# A minibinder interface on mycothiol acetyltransferase

The starting design was a 91-residue minibinder modelled against mycothiol acetyltransferase from Bacillota.

Target sequence: MSSTELRIVAMKSEYASEITRWRYDGIYSFYGHDGSDPDSYMDGMHYACVGGNANLIGYFCFGEDARIPTVEKDVYEEGFTDIGLGMKPELCGNGLGSAFLGAGLDFARKNLGIGNFRLSVAAFNERAVKVYARAGFVTVREVTNAYYKNKFHIMTLEGRSEA

Starting design: MKKRRNRFNFGEEARALRQLDKVMKSLSPKQRERAEKFLERMKELGVENMEVQFLALEFFFKVIDDPEKVAYYLTEEGLRELVEEAERELE

Predicted complex (target, then binder):
Amino acid sequence: MSSTELRIVAMKSEYASEITRWRYDGIYSFYGHDGSDPDSYMDGMHYACVGGNANLIGYFCFGEDARIPTVEKDVYEEGFTDIGLGMKPELCGNGLGSAFLGAGLDFARKNLGIGNFRLSVAAFNERAVKVYARAGFVTVREVTNAYYKNKFHIMTLEGRSEA
Amino acid sequence: MKKRRNRFNFGEEARALRQLDKVMKSLSPKQRERAEKFLERMKELGVENMEVQFLALEFFFKVIDDPEKVAYYLTEEGLRELVEEAERELE
């Protein structure tokens, strides 16, 4: 479970196809949301997280695709890389969140040279907020999504100078 | 605690919003006006659960080009019907 076997790999077509089925028990197909388009994960910014059996655990996105539309202006200041992520629904709530997040952050630091992270998370997603806070993310702003007006936290994790 | 809300685990709600933004920007002016009115009506009725909001809007998109159905679903009665259907689907 929280094994040394979490690996971040380049996104593959079969993983992308699997991810599109997580949310598509009829819920998001009409938005063009990935029910018919695994190619949105094949953009070079998405990565798969797999376990020891090469089984899909989740995905990460590093870039502006992880931002949300907001009512407020000037929300996303320069100097941070935005992170998007999703974990296989069946694995949520099983204590894997911290290990999953840690694997993605480690990969980003070591393989992509990213040191300053930012994410956008719905305030109602209390479990995710706790996982992010445990990893050292801090809320720096609260914003309003442009469509449903729900509150989102903008959280950051700054790199540390350890030299 | 809402176990079914785990569908929006770890930033999936952010991705869903970005994709909605793309859809909204691709709509014709008439379609966009209808979708925006629907969003406004959901807010007026106090619909705050984001999974319900996404599903109800998805149902509305199915009929967005039918003026008679749009007129019905923009009434309080019609909008409640879509919201209740969305709530049943999330059971």

The binder's N-terminal loop placed F10 in a hydrophobic pocket that included target L85, M87, V131 and Y132. Helix 1 ran across the target, with L17 against target I68, P69 and F152. Side chains from three binder helices gathered around target Y147 and Y148.

All structures and binding changes here came from computational evaluation of predicted interfaces, and none was measured. Each step edited the parent, meaning the best design so far.

## The N-terminal loop and helix 1

Step 1 made E12F/R18W in helix 1. E12 had hydrogen-bonded to target Y59, and R18 had formed a salt bridge with target D65. The design ranked about level with the parent and was not kept. F12 lay against target Y24 and I27, and W18 against target S40 and D65, so new packing may have offset the lost polar bonds.

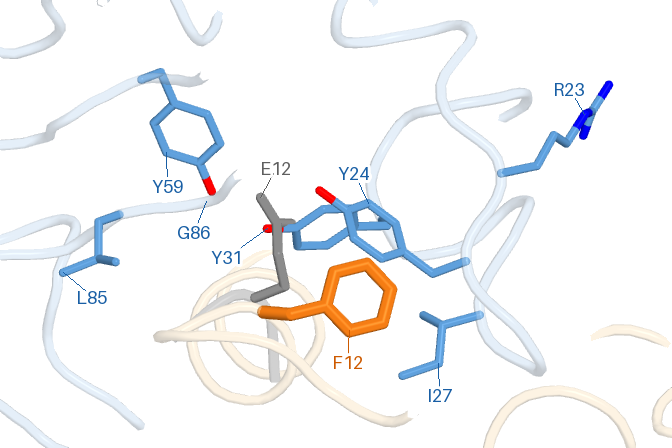
E12F near target Y24, I27 and Y59, with the old side chain gray, the new one orange and target residues blue. These views use one predicted model apiece and draw its polar contacts as dashes; the description keeps to bonds found in a majority of the models.

Step 2 tried F8I/Q19K. The backbone of loop residue F8 had hydrogen-bonded to target N125, while Q19 had grazed target Y31 and S40. The calculation disfavored the pair. K19 reached target G32, but I8 lost the hydrogen bond, perhaps because a beta-branched side chain suited the loop's shape poorly.

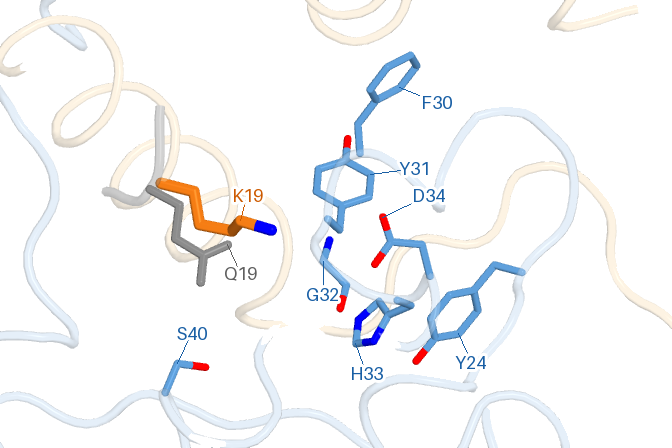
Q19K near target Y31, G32 and S40.

In step 3, N6L/L17F changed a loop residue that had brushed target R127 and a leucine nestled among target I68, P69, N145, Y148 and F152. The modelled interface deteriorated. L6 met target Y24, while F17 exchanged target I68 and P69 for F124 and N150. The ring may have been too bulky for the leucine's site.

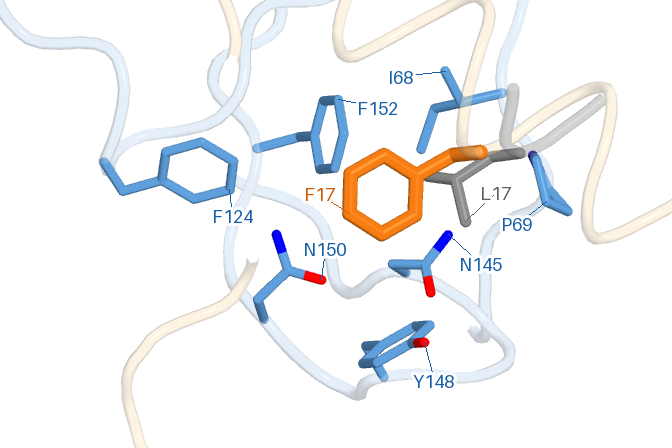
L17F among target I68, P69, F124, Y148 and F152.

Step 4 introduced F10L/K43H. F10 had occupied the hydrophobic pocket, and K43 in helix 2 had rested on target K149. The design ranked better and became the parent. L10 traded target M87 for F100 and made a backbone hydrogen bond to target Y132, while binder F8 settled against target R127, A128 and V131. H43 still touched target K149. The smaller leucine probably seated the loop better, although neither edit was tested alone.

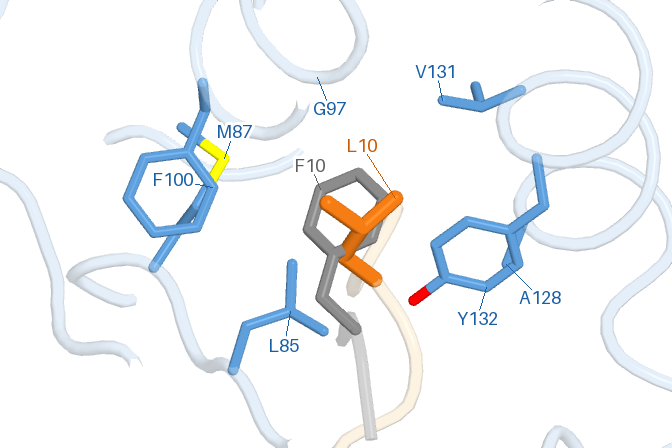
F10L among target L85, M87, F100, V131 and Y132.

Step 5 applied F8M/K22F. Besides its new packing, F8 had shared a backbone hydrogen bond with target G93; K22 had scarcely reached target D65. The edits were expected to reduce affinity. M8 kept only target R127, F22 met target H33 and D34, and binder N9 and L10 lost hydrogen bonds. The ring at position 8 may have braced the loop.

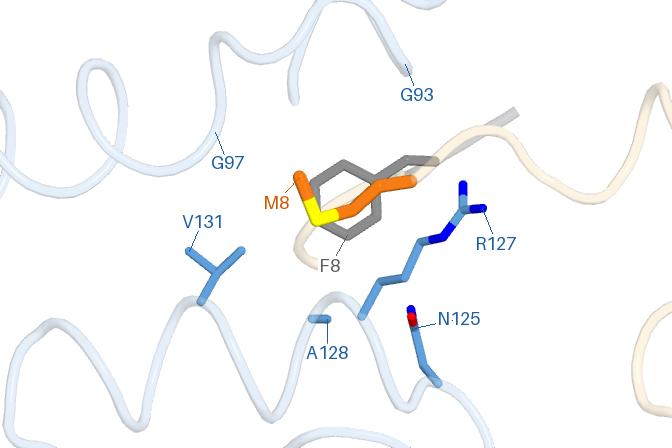
F8M beside target R127, A128 and V131.

Step 6 tested N9H/D21I. N9 had hydrogen-bonded to target Y28 and N125, and D21 to target Y147. This design ranked far worse. H9 touched target C92 and kept its backbone bond to target N125, but lost the side-chain bonds. I21 still lay against target P69 and Y147 without a hydrogen bond. Removing polar links at two sites probably accounted for the drop.

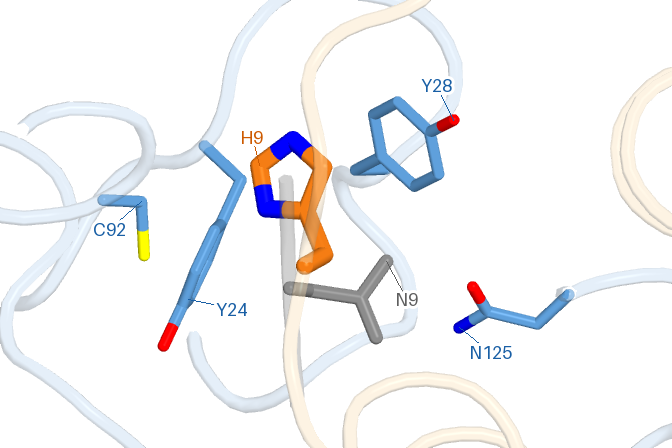
N9H near target Y28, C92 and N125.

## The helices around target Y147 and Y148

Step 7 made L39E/L55Q. L39 in helix 2 had leaned on target Y147 and Y148, whereas L55 in helix 3 had only skimmed target S29. The variant was expected to be a much weaker binder. E39 remained against both tyrosines, and Q55 made little contact. Burying a carboxylate against aromatic rings was a likely cost, though either edit could also have disturbed the binder's fold.

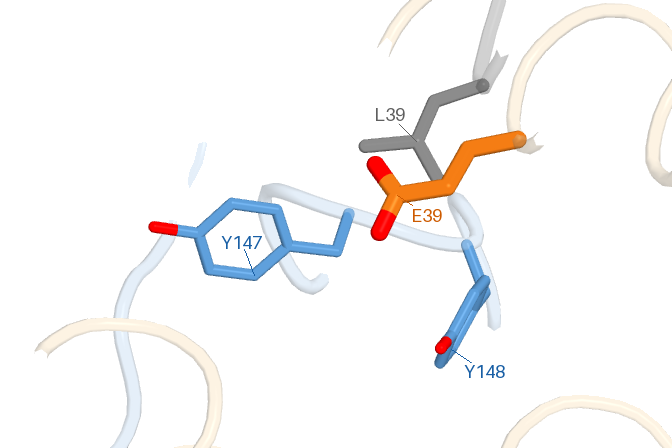
L39E beside target Y147 and Y148.

Step 8 brought in Q19I/F54E. Q19 had contacted target Y31, and F54 in helix 3 had touched target I27 and Y148. The calculation favored the pair, which was carried forward. Binder I19 had no stable partner, and E54 retained target Y148. The binder shifted, moving F8 onto target F124 and restoring a hydrogen bond from E13 to the backbone of target A122. The edited residues' own contacts did not explain the gain, which may have come from this repositioning.

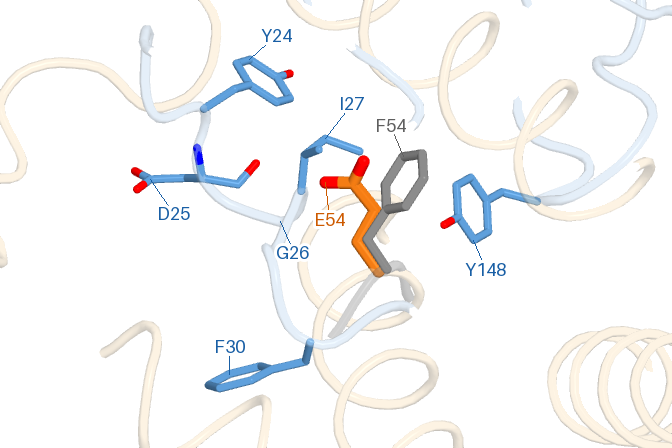
F54E near target I27, F30 and Y148.

In step 9, D21N/K22R altered the aspartate bonded to target Y147 and a lysine that had grazed target S40. Predicted affinity was essentially unchanged, and the parent stayed. N21 preserved both the packing and the hydrogen bond, while R22 remained peripheral. Together with step 6, this suggested that hydrogen bonding mattered more than charge at position 21.

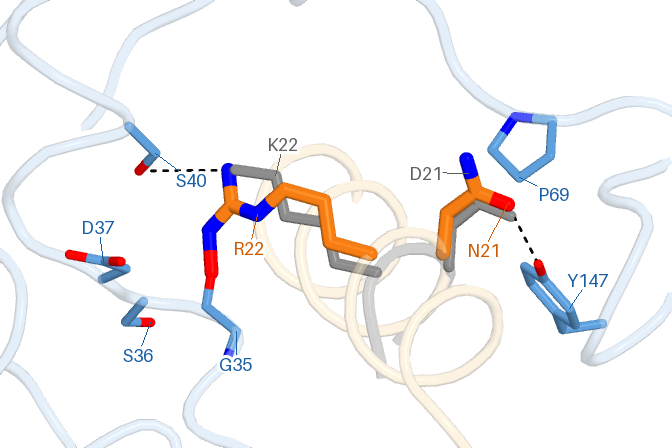
D21N/K22R near target S40, P69 and Y147.

Step 10 tried E54D/K62E in helix 3, where the old residues had touched target Y148 and F30, respectively. The calculation showed no clear preference, leaving the parent in place. D54 added a hydrogen bond to target Y148, and E62 lost steady contact. The two effects may have been small or may have cancelled.

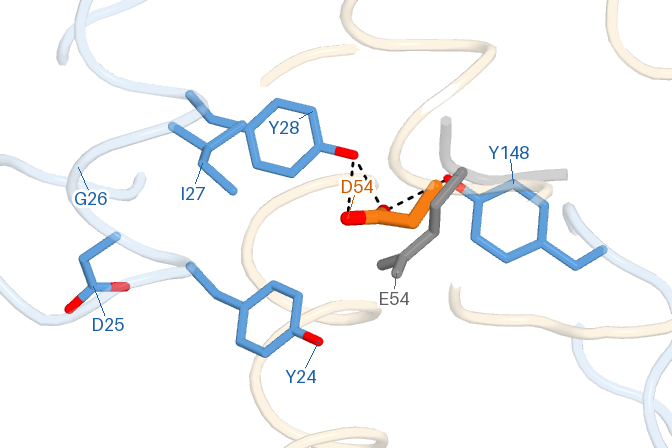
E54D near target I27, Y28 and Y148.

## The target's F30, Y31 and Y59 surfaces

Step 11 made E58Y/F61V in helix 3. E58 had rested on target F30, and F61 on target Y31. The modelled interface was about as good as before, and the edits were set aside. Both contacts survived and Y58 added target I27, but binder L57 left target Y148. A ring at position 61 appeared dispensable.

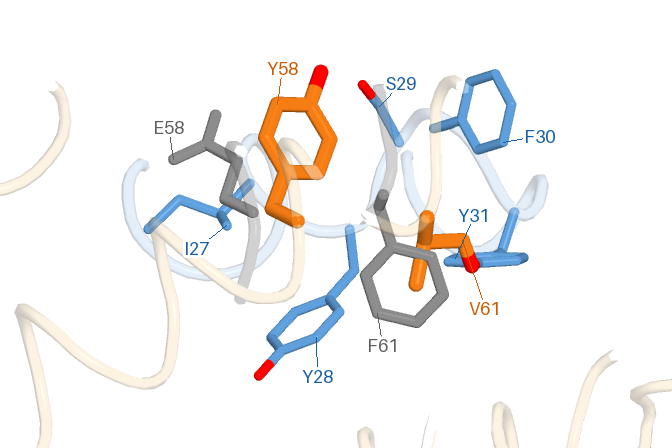
E58Y/F61V beside target I27, F30 and Y31.

Step 12 tested R18L/E58V. R18 had hydrogen-bonded to target Y59 and the backbone of target D65 and A66; E58 had touched target F30. The ranking hardly moved, so the parent remained. In a shifted pose, L18 met target D65 and V58 met target I27. Binder E12 picked up a bond to target Y59, possibly compensating for the arginine.

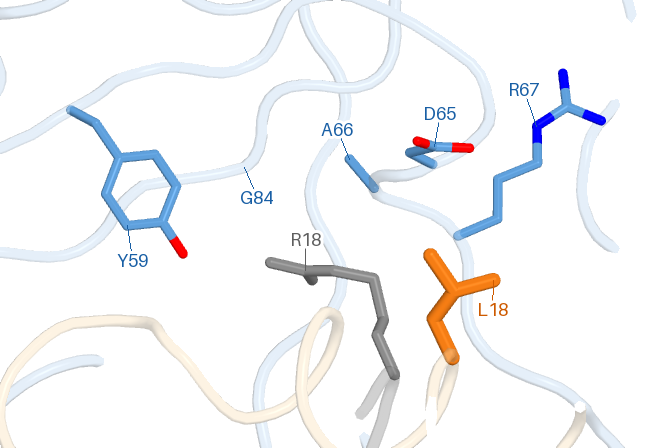
R18L near target Y59, D65, A66 and R67.

Step 13 applied R15H/A16S in helix 1. R15 had hydrogen-bonded to target Y41 and the backbone of target I19, while A16 had brushed target Y24. The variant was expected to bind about equally well and was not adopted. H15 bonded to target D25, Y41 and Y59, and S16 stayed marginal. The new bonds may only have repaid the cost of taking polar groups out of water.

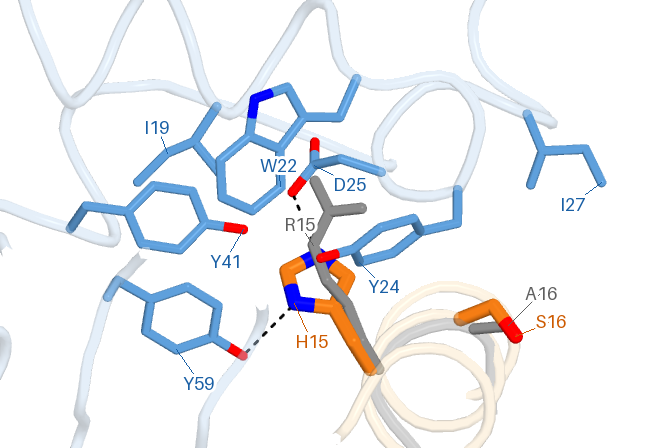
R15H/A16S near target Y24, D25, Y41 and Y59.

## Helices 1 and 3 and their adjoining loops

Step 14 introduced L20D/F61L. L20 had lain against target Y147 and Y148, and F61 against target Y31. The calculation strongly disfavored the result. The binder moved, with D20 leaving the tyrosines for a salt bridge to target R23 and L61 making a backbone hydrogen bond to target Y31. Since position 61 had tolerated valine, replacing the hydrophobic L20 with a charge was the likelier cause.

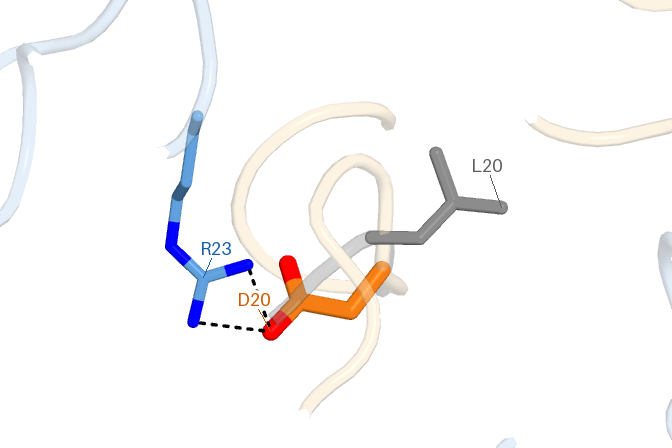
L20D and target R23, with the old binder overlaid on the new pose.

In step 15, R4T/E58A changed a loop residue that had lightly touched target D25 and the glutamate against target F30. The design ranked alongside the parent without replacing it. T4 had no lasting contact, and A58 still reached target F30. With tyrosine and valine also tolerated, the side chain at position 58 seemed to matter little.

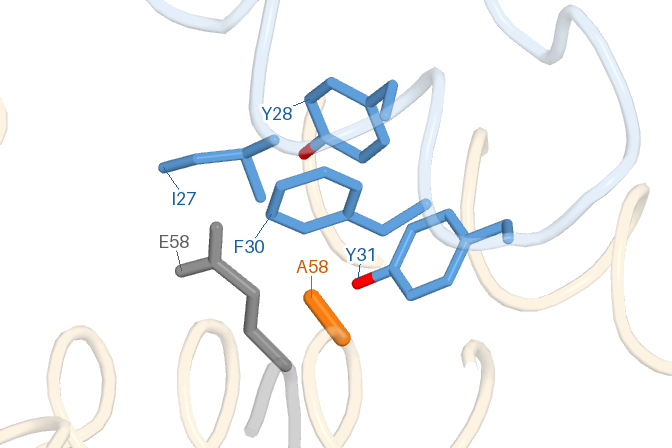
E58A near target I27, F30 and Y31.

Step 16 made E48R/E54D. E48, in the loop before helix 3, had just reached target N150, and E54 had contacted target Y148. Expected affinity stayed about the same, and the parent was retained. R48 formed a backbone hydrogen bond to target N150, and D54 again bonded to target Y148. These bonds may have been too exposed to water to add much.

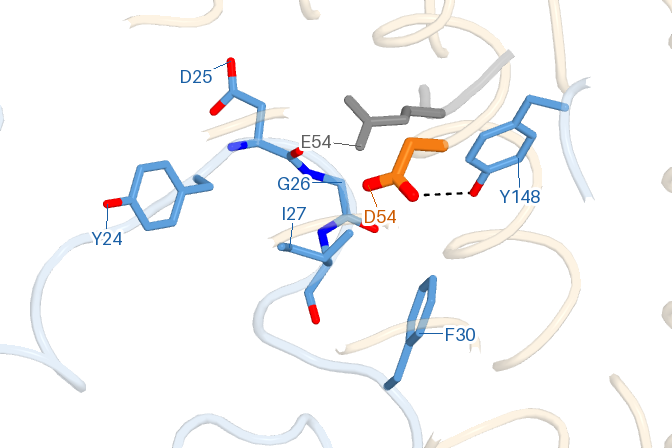
E54D near target I27, F30 and Y148.

Step 17 tried N6A/M50N. N6 had lacked a stable partner, whereas M50 in helix 3 had sat among target F124, Y148 and N150. The modelled interface deteriorated. The pose shifted, A6 grazed target P89, and N50 made only a hydrogen bond to target N150. A short polar side chain probably could not replace methionine's packing against the aromatic rings.

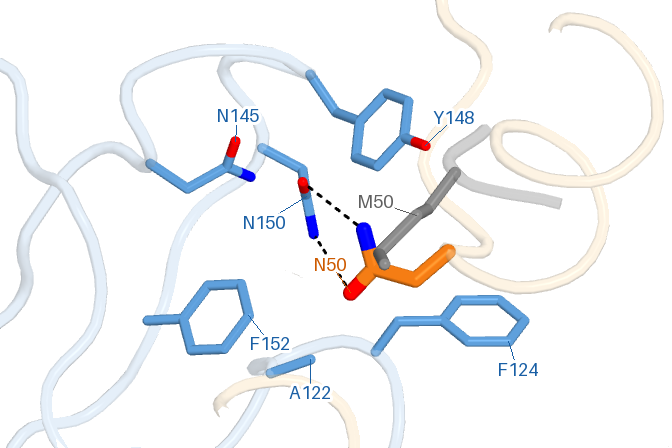
M50N among target F124, Y148 and N150.

## The whole interface

The best design was the one from step 8, carrying F10L/Q19I/K43H/F54E. It ranked far better than the start, and its interface was predicted with confidence.

Final design: MKKRRNRFNLGEEARALRILDKVMKSLSPKQRERAEKFLERMHELGVENMEVQELALEFFFKVIDDPEKVAYYLTEEGLRELVEEAERELE

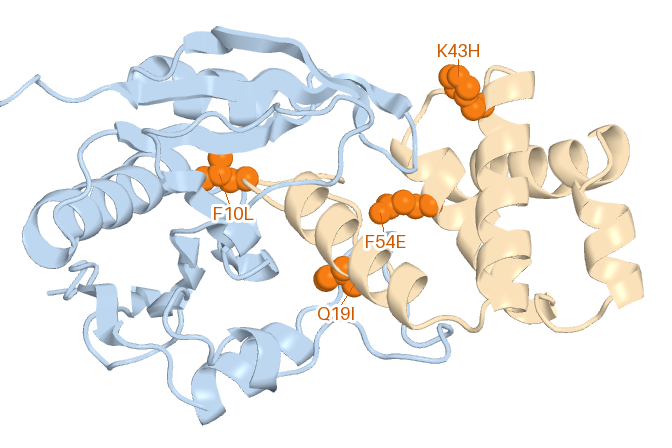
The final complex, with the target pale blue, the binder pale orange and the side chains of F10L/Q19I/K43H/F54E as orange spheres.

Because every step paired two edits, preferences at single positions remained inferences. The predictions favored two hydrophobic anchors. One was binder L10 in the pocket formed by target L85, A128, V131 and Y132, supported by phenylalanine at binder position 8 and asparagine at 9. The other was a cover of binder L17, L20, L39 and M50 around target Y147 and Y148, edged by a hydrogen-bonding aspartate or asparagine at position 21.

Binder position 54 accepted either acidic residue, while positions 12, 15, 18 and 58 tolerated quite different side chains without predicted gain. Extra hydrogen bonds were not enough to improve the ranking. The calculation disfavored designs that put a negative charge at binder position 20 or 39, a bulky ring at 17 or a short polar residue at 50. It also disfavored those that removed the ring at 8 or the side-chain hydrogen bonds at 9 and 21.